# Shaping a nanobody against a RelE/ParE toxin

The target is a RelE/ParE family toxin from a type II toxin-antitoxin system of Cellvibrio, possibly a single domain of it. The site combines a helical surface with nearby strands and loops.

Target sequence: MMATFYFTEQAEKDLEAIIDFTVQRWGAAQSHNYIDDLEVLAQILADNPLLGAEREELSQGLRSFPYQSHLLFYVLQKDGITIVRVLHTSVDVVRYF

Starting nanobody: QVQLQESGGGLVQAGGSLRLSCAASGSLASFNYVGWYRQAPGKLRELVAAITNSNIAVYADSVKGRFTISRDNAKNTVYLQMNSLKAEDTAVYYCNALRRGGLSQYSYWGQGTQVTVSS

Modelled complex:
């Protein structure tokens, strides 16, 4: 049985902003590819939760994993992960934790 | 059903290289990702590397900088180039592919290929 991934409400809002930007810059087809790849990556991370780098300096139990121009931030759950933020690599991440 | 066949394993000296291949019986592009896991005696199976249909690759920390995953959709084959091999890399290496279909997810596994790294 495969592990489960969840997105917080804030992570969903982060994604919506990224999708809107991607559609405007590169069109709908690229946006669909972004979503598909993100879901695949989320499944890989849920099944292998220690892949991400530990980010204890930001918050207890937090891990991050790079995806395109963004970082996925997540925490471990009993049978998977919860993705808490999706932030552009250029932002000052301390301000979001 | 989809079949995955690994090849390229064998005995190699520490510091050496091997290239593993995973041939799929169906279209490789139909999988959401394909990857490699390994299992050493007495240990749990662990992810080594995976590559998505859009060629995004992920690696376990223990192999970053030494191993490279790639795919050739025309040949329906995924490769794992393993350089600078260490004794700790000794394991059976399994090809794994995932396909999502509606509400279900399907995971396919090869039979495995032995990699043995000697001192």
């Amino acid at each position: 049985m495969m592990a489960t991934f969840y997105f917080t409400e804030q992570a969903e809002k982060d994604l919506e902003a990224i999708i809107d930007f991607t559609v405007q810059r590169w069109g709908a087809a690229q946006s669909h590819n972004y979503i598909d790849d993100l879901e695949v990556l989320a499944q890989i991370l849920a099944d292998n939760p220690l892949l991400g780098a530990e980010r204890e300096e930001l918050s207890q139990g937090l891990r991050s994993f790079p995806y395109q121009s963004h970082l996925l931030f997540y925490v471990l759950q009993k049978d998977g992960i919860t993705i808490v933020r999706v932030l552009h690599t250029s932002v000052d991440v301390v301000r979001y934790f | 059903q989809v079949q995955l066949q690994e090849s390229g394993g064998g005995l190699v000296q520490a510091g050496g290289s091997l290239r593993l291949s995973c041939a799929a019986s169906g279209s490789l592009a139909s999988f959401n990702y394909v990857g490699w896991y390994r299992q050493a005696p007495g240990k749990l199976r662990e992810l080594v590397a995976a590559i998505t249909n859009s060629n995004i690759a992920v690696y376990a920390d223990s192999v970053k900088g030494r191993f490279t995953i790639s795919r050739d959709n025309a040949k329906n084959t995924v490769y794992l180039q393993m350089n600078s091999l260490k004794a700790e890399d000794t394991a059976v290496y399994y090809c794994n592919a995932l396909r999502r279909g509606g509400l279900s997810q399907y995971s396919y596994w090869g039979q495995g290929t032995q990699v043995t790294v000697s001192s």

On the target, the helical surface carries acidic Asp37 and Glu39 alongside hydrophobic Val40, Leu41 and Ile44. Phe65 and Tyr67 lie in a strand, and Met2, Asn48 and Leu51 in loops. Nanobody numbering is sequential and follows no antibody scheme.

All structures and outcomes here are predictions, with no measured affinities behind them. Each trial modifies the best design so far, called the template.

## Trial 1: N53K

Q: Binder Asn53, in CDR2, makes no steady contact with the target. What does lysine do here?

A: Predicted affinity is essentially unchanged, so the template stays. Lys53 finds no lasting partner either, which probably explains why the added charge matters little.

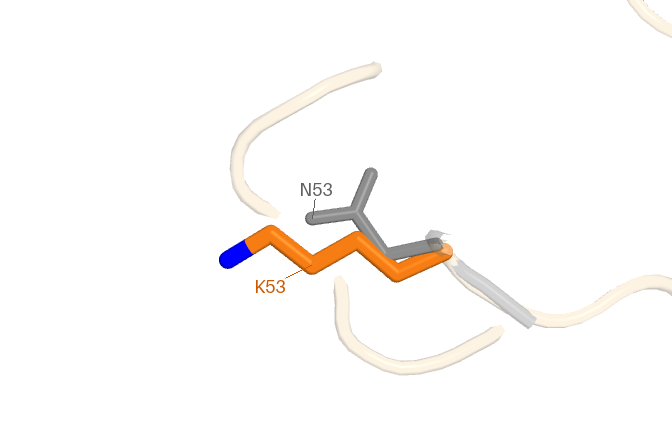
N53K is shown with the old side chain gray and the new one orange; target residues, blue in close-ups, are too distant to appear. Dashes in these pictures mark polar contacts in a single prediction; the text follows the consensus of the predictions, so the two can differ.

## Trial 2: Q105L

Q: Gln105 in CDR3 rests against target Met2 and hydrogen-bonds to target Gln43. How does leucine compare?

A: It is expected to hurt and is dropped. Leu105 touches both residues but cannot form the hydrogen bond, a plausible cost. Binder Thr52 and Leu98 also lose contact with target Val40 and Met2, respectively.

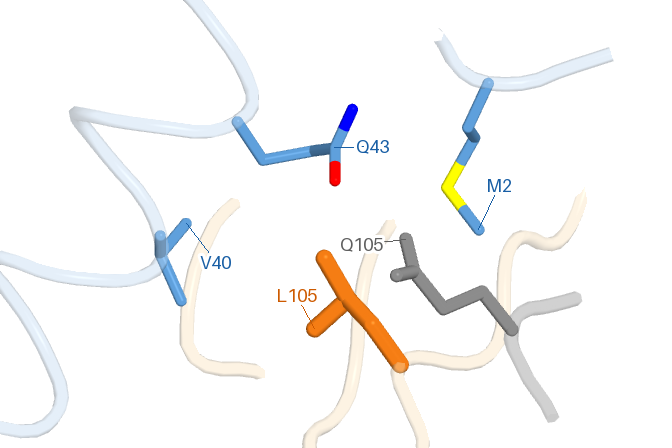
Q105L is shown with target Met2, Val40 and Gln43.

## Trial 3: S54N

Q: Ser54 in CDR2 hydrogen-bonds to target Asp37. What happens with the longer asparagine?

A: The prediction hardly moves, and serine stays. Asn54 keeps the bond and adds packing against target Asn33 and Asp37, without evident benefit in this template.

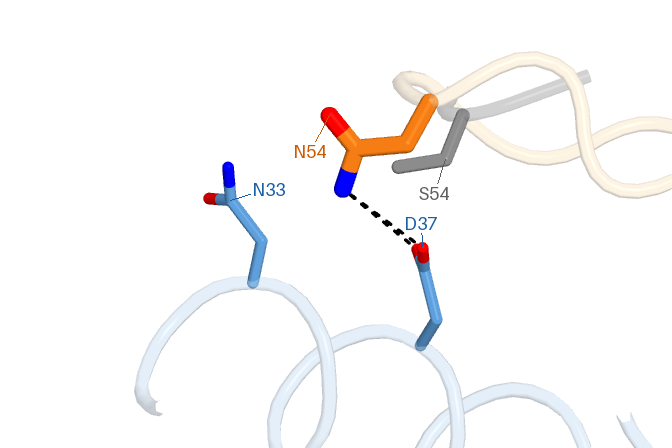
S54N appears beside target Asn33 and Asp37.

## Trial 4: S54G + Q105L

Q: Binder Ser54 bonds to target Asp37, while binder Gln105 bonds to target Gln43 and touches Met2. What follows from substituting glycine and leucine?

A: Predicted affinity decreases, and the template stands. The model cannot place this variant reliably, so its contacts are unknown. Removing both hydrogen-bonding side chains may be responsible, though glycine's share is unclear.

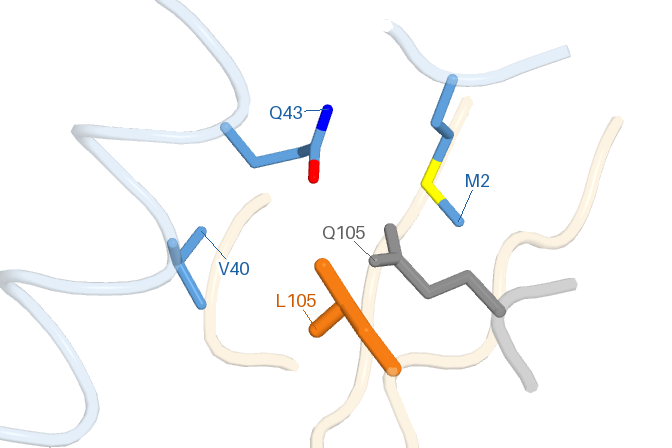
Q105L, one of the pair, is shown with target Met2, Val40 and Gln43.

## Trial 5: Y33F + Q105K

Q: Tyr33 in CDR1 lies against target Val40 and Ile44, and binder Gln105 meets target Met2 and Gln43. What if the first loses its hydroxyl and the second becomes lysine?

A: The pair is expected to hurt badly and is discarded. No dependable binding arrangement emerges, so contacts cannot explain the loss or assign it to either substitution.

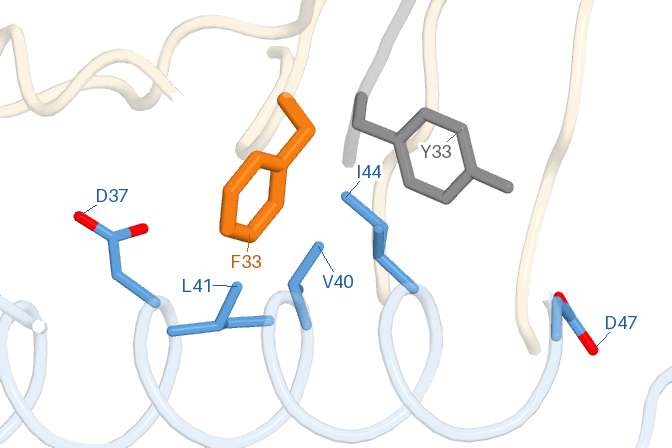
Y33F is shown among target Asp37, Val40, Leu41, Ile44 and Asp47.

## Trial 6: I56F + A57L

Q: In CDR2, Ile56 touches target Asp37 and Tyr67, while Ala57 has no steady partner. How do the larger phenylalanine and leucine fare?

A: Predicted affinity increases, and both enter the template. Phe56 settles against target Leu41, Phe65 and Tyr67, whereas Leu57 makes no lasting contact. An aromatic ring plausibly suits this hydrophobic, partly aromatic patch, although the trial does not separate the two substitutions.

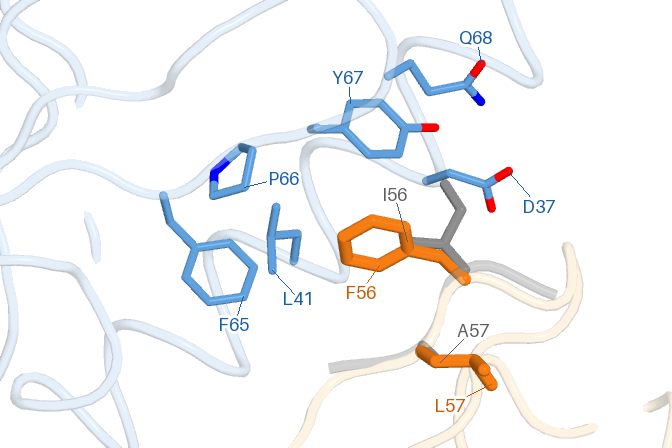
I56F + A57L is shown with target residues including Leu41, Phe65 and Tyr67.

## Trial 7: Y33F + L98V

Q: Binder Tyr33 contacts target Val40 and Ile44, and Leu98 in CDR3 contacts target Met2. What comes of trimming them to phenylalanine and valine?

A: Predicted affinity decreases sharply, so neither is kept. Phe33 retains both partners, but Val98 loses Met2. Binder Tyr37 stops packing against target Asn48, while binder Gln105 gains packing on target Gln43. The lost contacts may contribute, but neither substitution can be blamed alone.

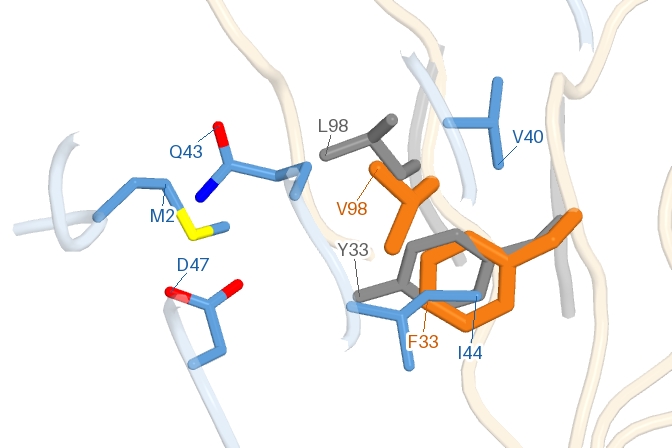
Y33F + L98V appears with target residues including Met2, Val40 and Ile44.

## Trial 8: Y33V + V58I

Q: Binder Tyr33 covers target Val40 and Ile44, and Val58 in CDR2 also touches Ile44. What if the first shrinks to valine and the second grows to isoleucine?

A: The pair is expected to make little difference, and the template stays. Val33 keeps only Val40, and Ile58 shifts to target Leu41. Binder Thr52 gains a hydrogen bond to target Asp37, while other binder residues lose packing on target Val40 and Asn48. Gains and losses may cancel.

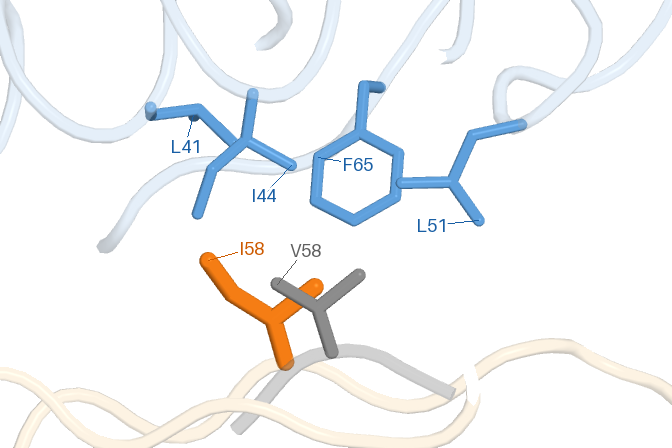
V58I is shown with target Leu41, Ile44, Leu51 and Phe65.

## Trial 9: S54N

Q: Binder Ser54 still hydrogen-bonds to target Asp37. What does asparagine do in a template carrying Phe56 and Leu57?

A: This time it is expected to help, and it is carried forward. Asn54 again bonds to Asp37 and packs against it and target Asn33. Binder Thr52 now bonds to Asp37 too, and Phe56 touches it, although binder Asn32 and Leu47 loosen from target Val40 and Asn48. The value of asparagine apparently depends on its CDR2 neighbours.

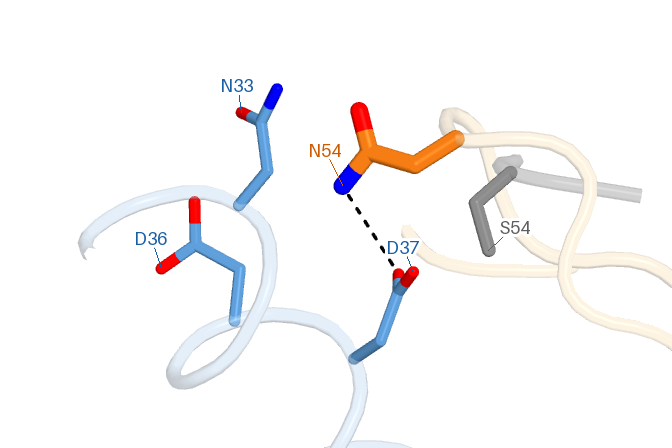
S54N is shown with target Asn33, Asp36 and Asp37.

## Trial 10: F56M

Q: Binder Phe56 now sits against target Asp37, Leu41 and Tyr67. How does flexible methionine compare?

A: Predicted affinity decreases, so phenylalanine remains. Met56 reaches the same residues, which leaves the loss unexplained by contacts alone. A flat, rigid ring may fit this surface more closely.

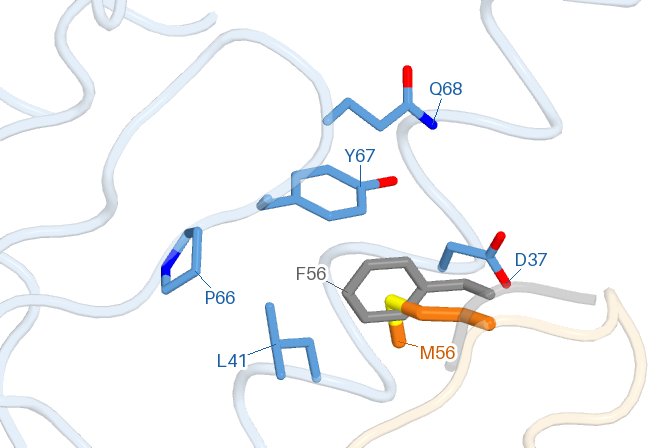
F56M appears with target residues including Asp37, Leu41 and Tyr67.

## Trial 11: V58L

Q: Binder Val58 lies against target Ile44 and Phe65. What does leucine's extra carbon do?

A: The substitution is expected to hurt, and valine stays. Leu58 has the same partners, so the cause is uncertain. Valine and isoleucine both branch next to the backbone, a shape this position may prefer.

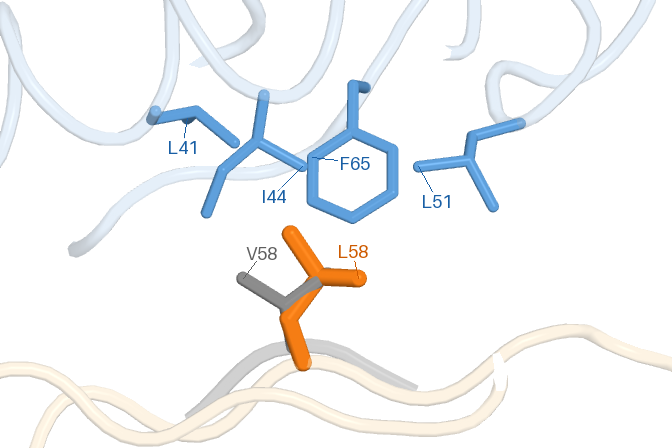
V58L is shown among target Leu41, Ile44, Leu51 and Phe65.

## Trial 12: N32L

Q: Asn32 in CDR1 only grazes target Val40. What happens when it becomes hydrophobic leucine?

A: Predicted affinity decreases, leaving the template as it is. Leu32 still only brushes Val40, while binder Leu47 regains target Asn48. These contacts give no clear explanation; perhaps leucine remains unfavorably exposed to water.

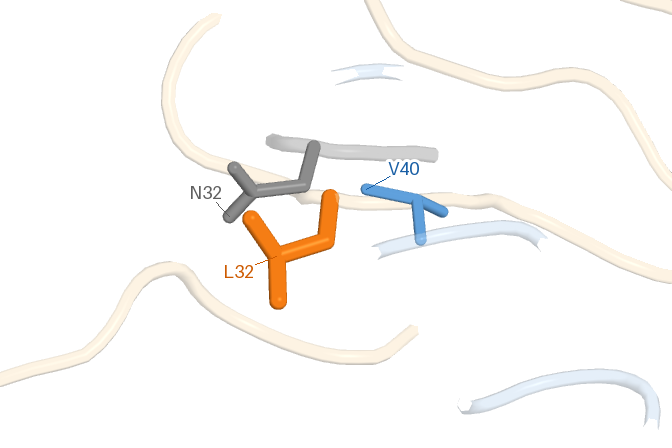
N32L is shown beside target Val40.

## Trial 13: F56W + R100F

Q: Binder Phe56 touches target Asp37, Leu41 and Tyr67, while Arg100 in CDR3 has no steady contact. What do tryptophan and phenylalanine bring?

A: They bring a large decrease in predicted affinity and are dropped. Trp56 keeps only Tyr67, and binder Val58 loses target Ile44. Phe100 does reach target Glu39, Val40 and Gln43. Tryptophan may be too bulky, or removing a positive charge near an acidic surface may be costly.

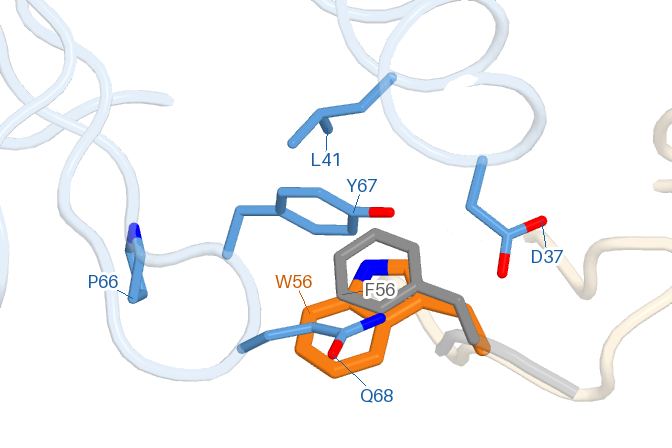
F56W is shown with target Asp37, Leu41, Pro66, Tyr67 and Gln68.

## Trial 14: Y33V + F56L

Q: Binder Tyr33 meets target Val40 and Ile44, and binder Phe56 meets target Asp37, Leu41 and Tyr67. What if valine and leucine replace these rings?

A: Together they are expected to hurt, and neither is kept. Val33 loses Ile44, Leu56 loses Leu41, and binder Tyr37 no longer packs against target Asn48. Poorer filling around position 56 would fit the methionine result, but is not isolated here.

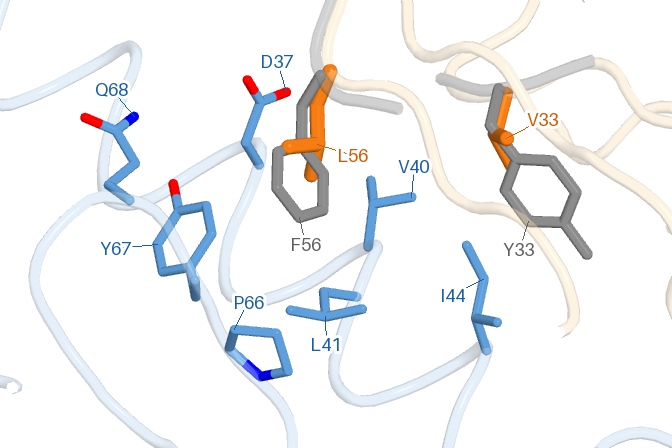
Y33V + F56L appears with target residues including Val40, Leu41, Ile44 and Tyr67.

## Trial 15: Y33W + Y106V

Q: Binder Tyr33 rests on target Val40 and Ile44, while Tyr106 in CDR3 skims target Met2. How do tryptophan and valine fare in their places?

A: Predicted affinity decreases, and the template holds. Trp33 keeps both partners and adds target Gln43, while Val106 has no steady contact. Either substitution could be responsible, and the contacts do not reveal which.

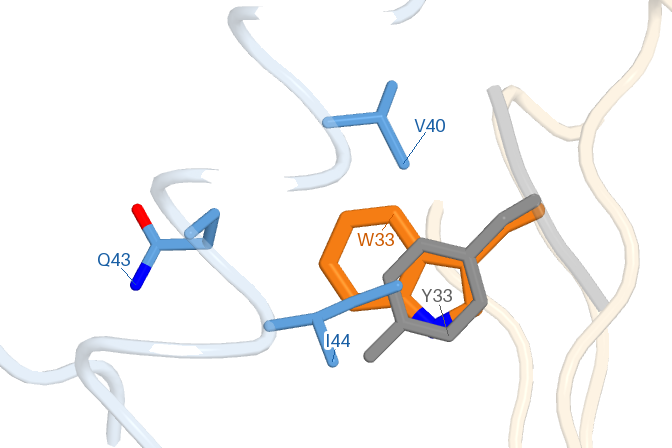
Y33W is shown with target Val40, Gln43 and Ile44.

## Trial 16: N53K + R99K

Q: Neither Asn53 in CDR2 nor Arg99 in CDR3 steadily contacts the target. What happens when both become lysine?

A: Predicted affinity increases, and both join the template. Lys53 just reaches target Asp37, while Lys99 has no stable partner. Binder Leu47 regains target Asn48, and binder Phe56 trades target Asp37 for Phe65. Attraction between lysine and the acidic helix may contribute, but N53K alone is neutral in the starting design, so the credit stays with the pair.

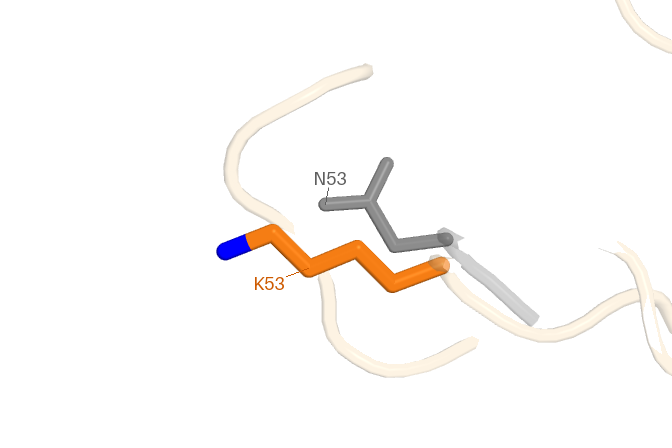
N53K is shown with no target residue near enough to draw.

## Trial 17: Y33G

Q: Binder Tyr33 still lies against target Val40 and Ile44. What follows from removing its side chain entirely?

A: Glycine is expected to help and is carried forward. Gly33 scarcely contacts Val40, but binder Asn54 gains a backbone hydrogen bond to target Asp37, and binder Ser107 reaches target Met2. Binder Leu47 and Leu98 lose packing on target Asn48 and Met2. Less bulk or greater backbone freedom may let the neighbouring loops settle more favorably.

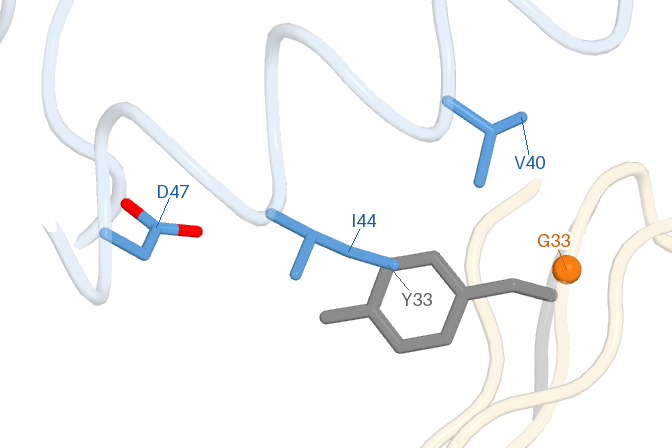
Y33G is shown with target Val40, Ile44 and Asp47.

## Trial 18: Y59F

Q: Tyr59 in CDR2 lightly brushes target Leu51. What does removing its hydroxyl do?

A: Predicted affinity stays about level, and tyrosine is retained. Phe59 makes the same marginal contact, suggesting that the hydroxyl contributes little.

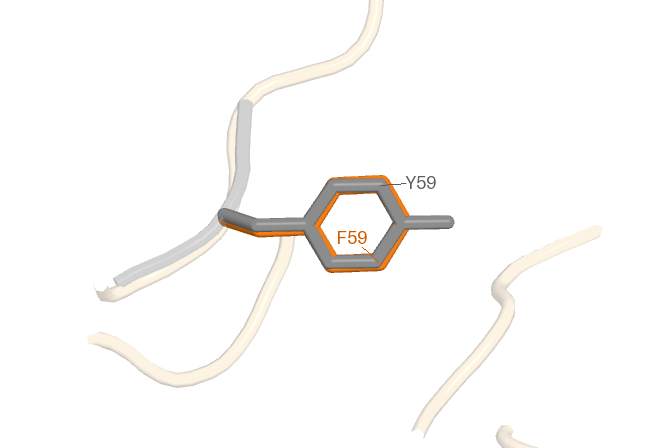
Y59F is shown with no target residue close enough to appear.

## The resulting design

The best design comes from trial 17 and carries Y33G + N53K + S54N + I56F + A57L + R99K. Its predicted affinity is far higher than at the start, and its interface is modelled with confidence.

Final sequence: QVQLQESGGGLVQAGGSLRLSCAASGSLASFNGVGWYRQAPGKLRELVAAITKNNFLVYADSVKGRFTISRDNAKNTVYLQMNSLKAEDTAVYYCNALKRGGLSQYSYWGQGTQVTVSS

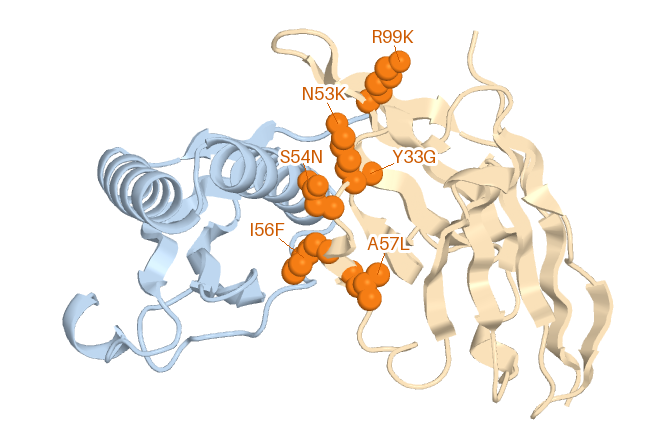
The whole final complex shows the target in pale blue and the binder in pale orange, with side chains that differ from the start as orange spheres.

## What this target wants from a binder

The predictions favor an interface centred on CDR2. Polar binder residues Thr52 and Asn54 hydrogen-bond to target Asp37. Beside them, binder Phe56 covers target Leu41, Phe65 and Tyr67, and compact binder Val58 meets target Ile44.

Around this core, framework Tyr37 and the backbone of framework Leu47 hydrogen-bond to target Asn48, with Leu47 also touching target Leu51. In CDR3, Arg100 forms a salt bridge with target Glu39, and Ser107 touches target Met2, though no trial isolates these roles.

On the binder, the predictions also favor glycine over tyrosine at 33, lysines at 53 and 99 as a pair, and keeping polar Asn32 and Gln105. They disfavor leucine at 32, 58 or 105, and methionine at 56. Designs with leucine or tryptophan at 56 also fare worse, each alongside another substitution, so phenylalanine remains the best-supported choice there.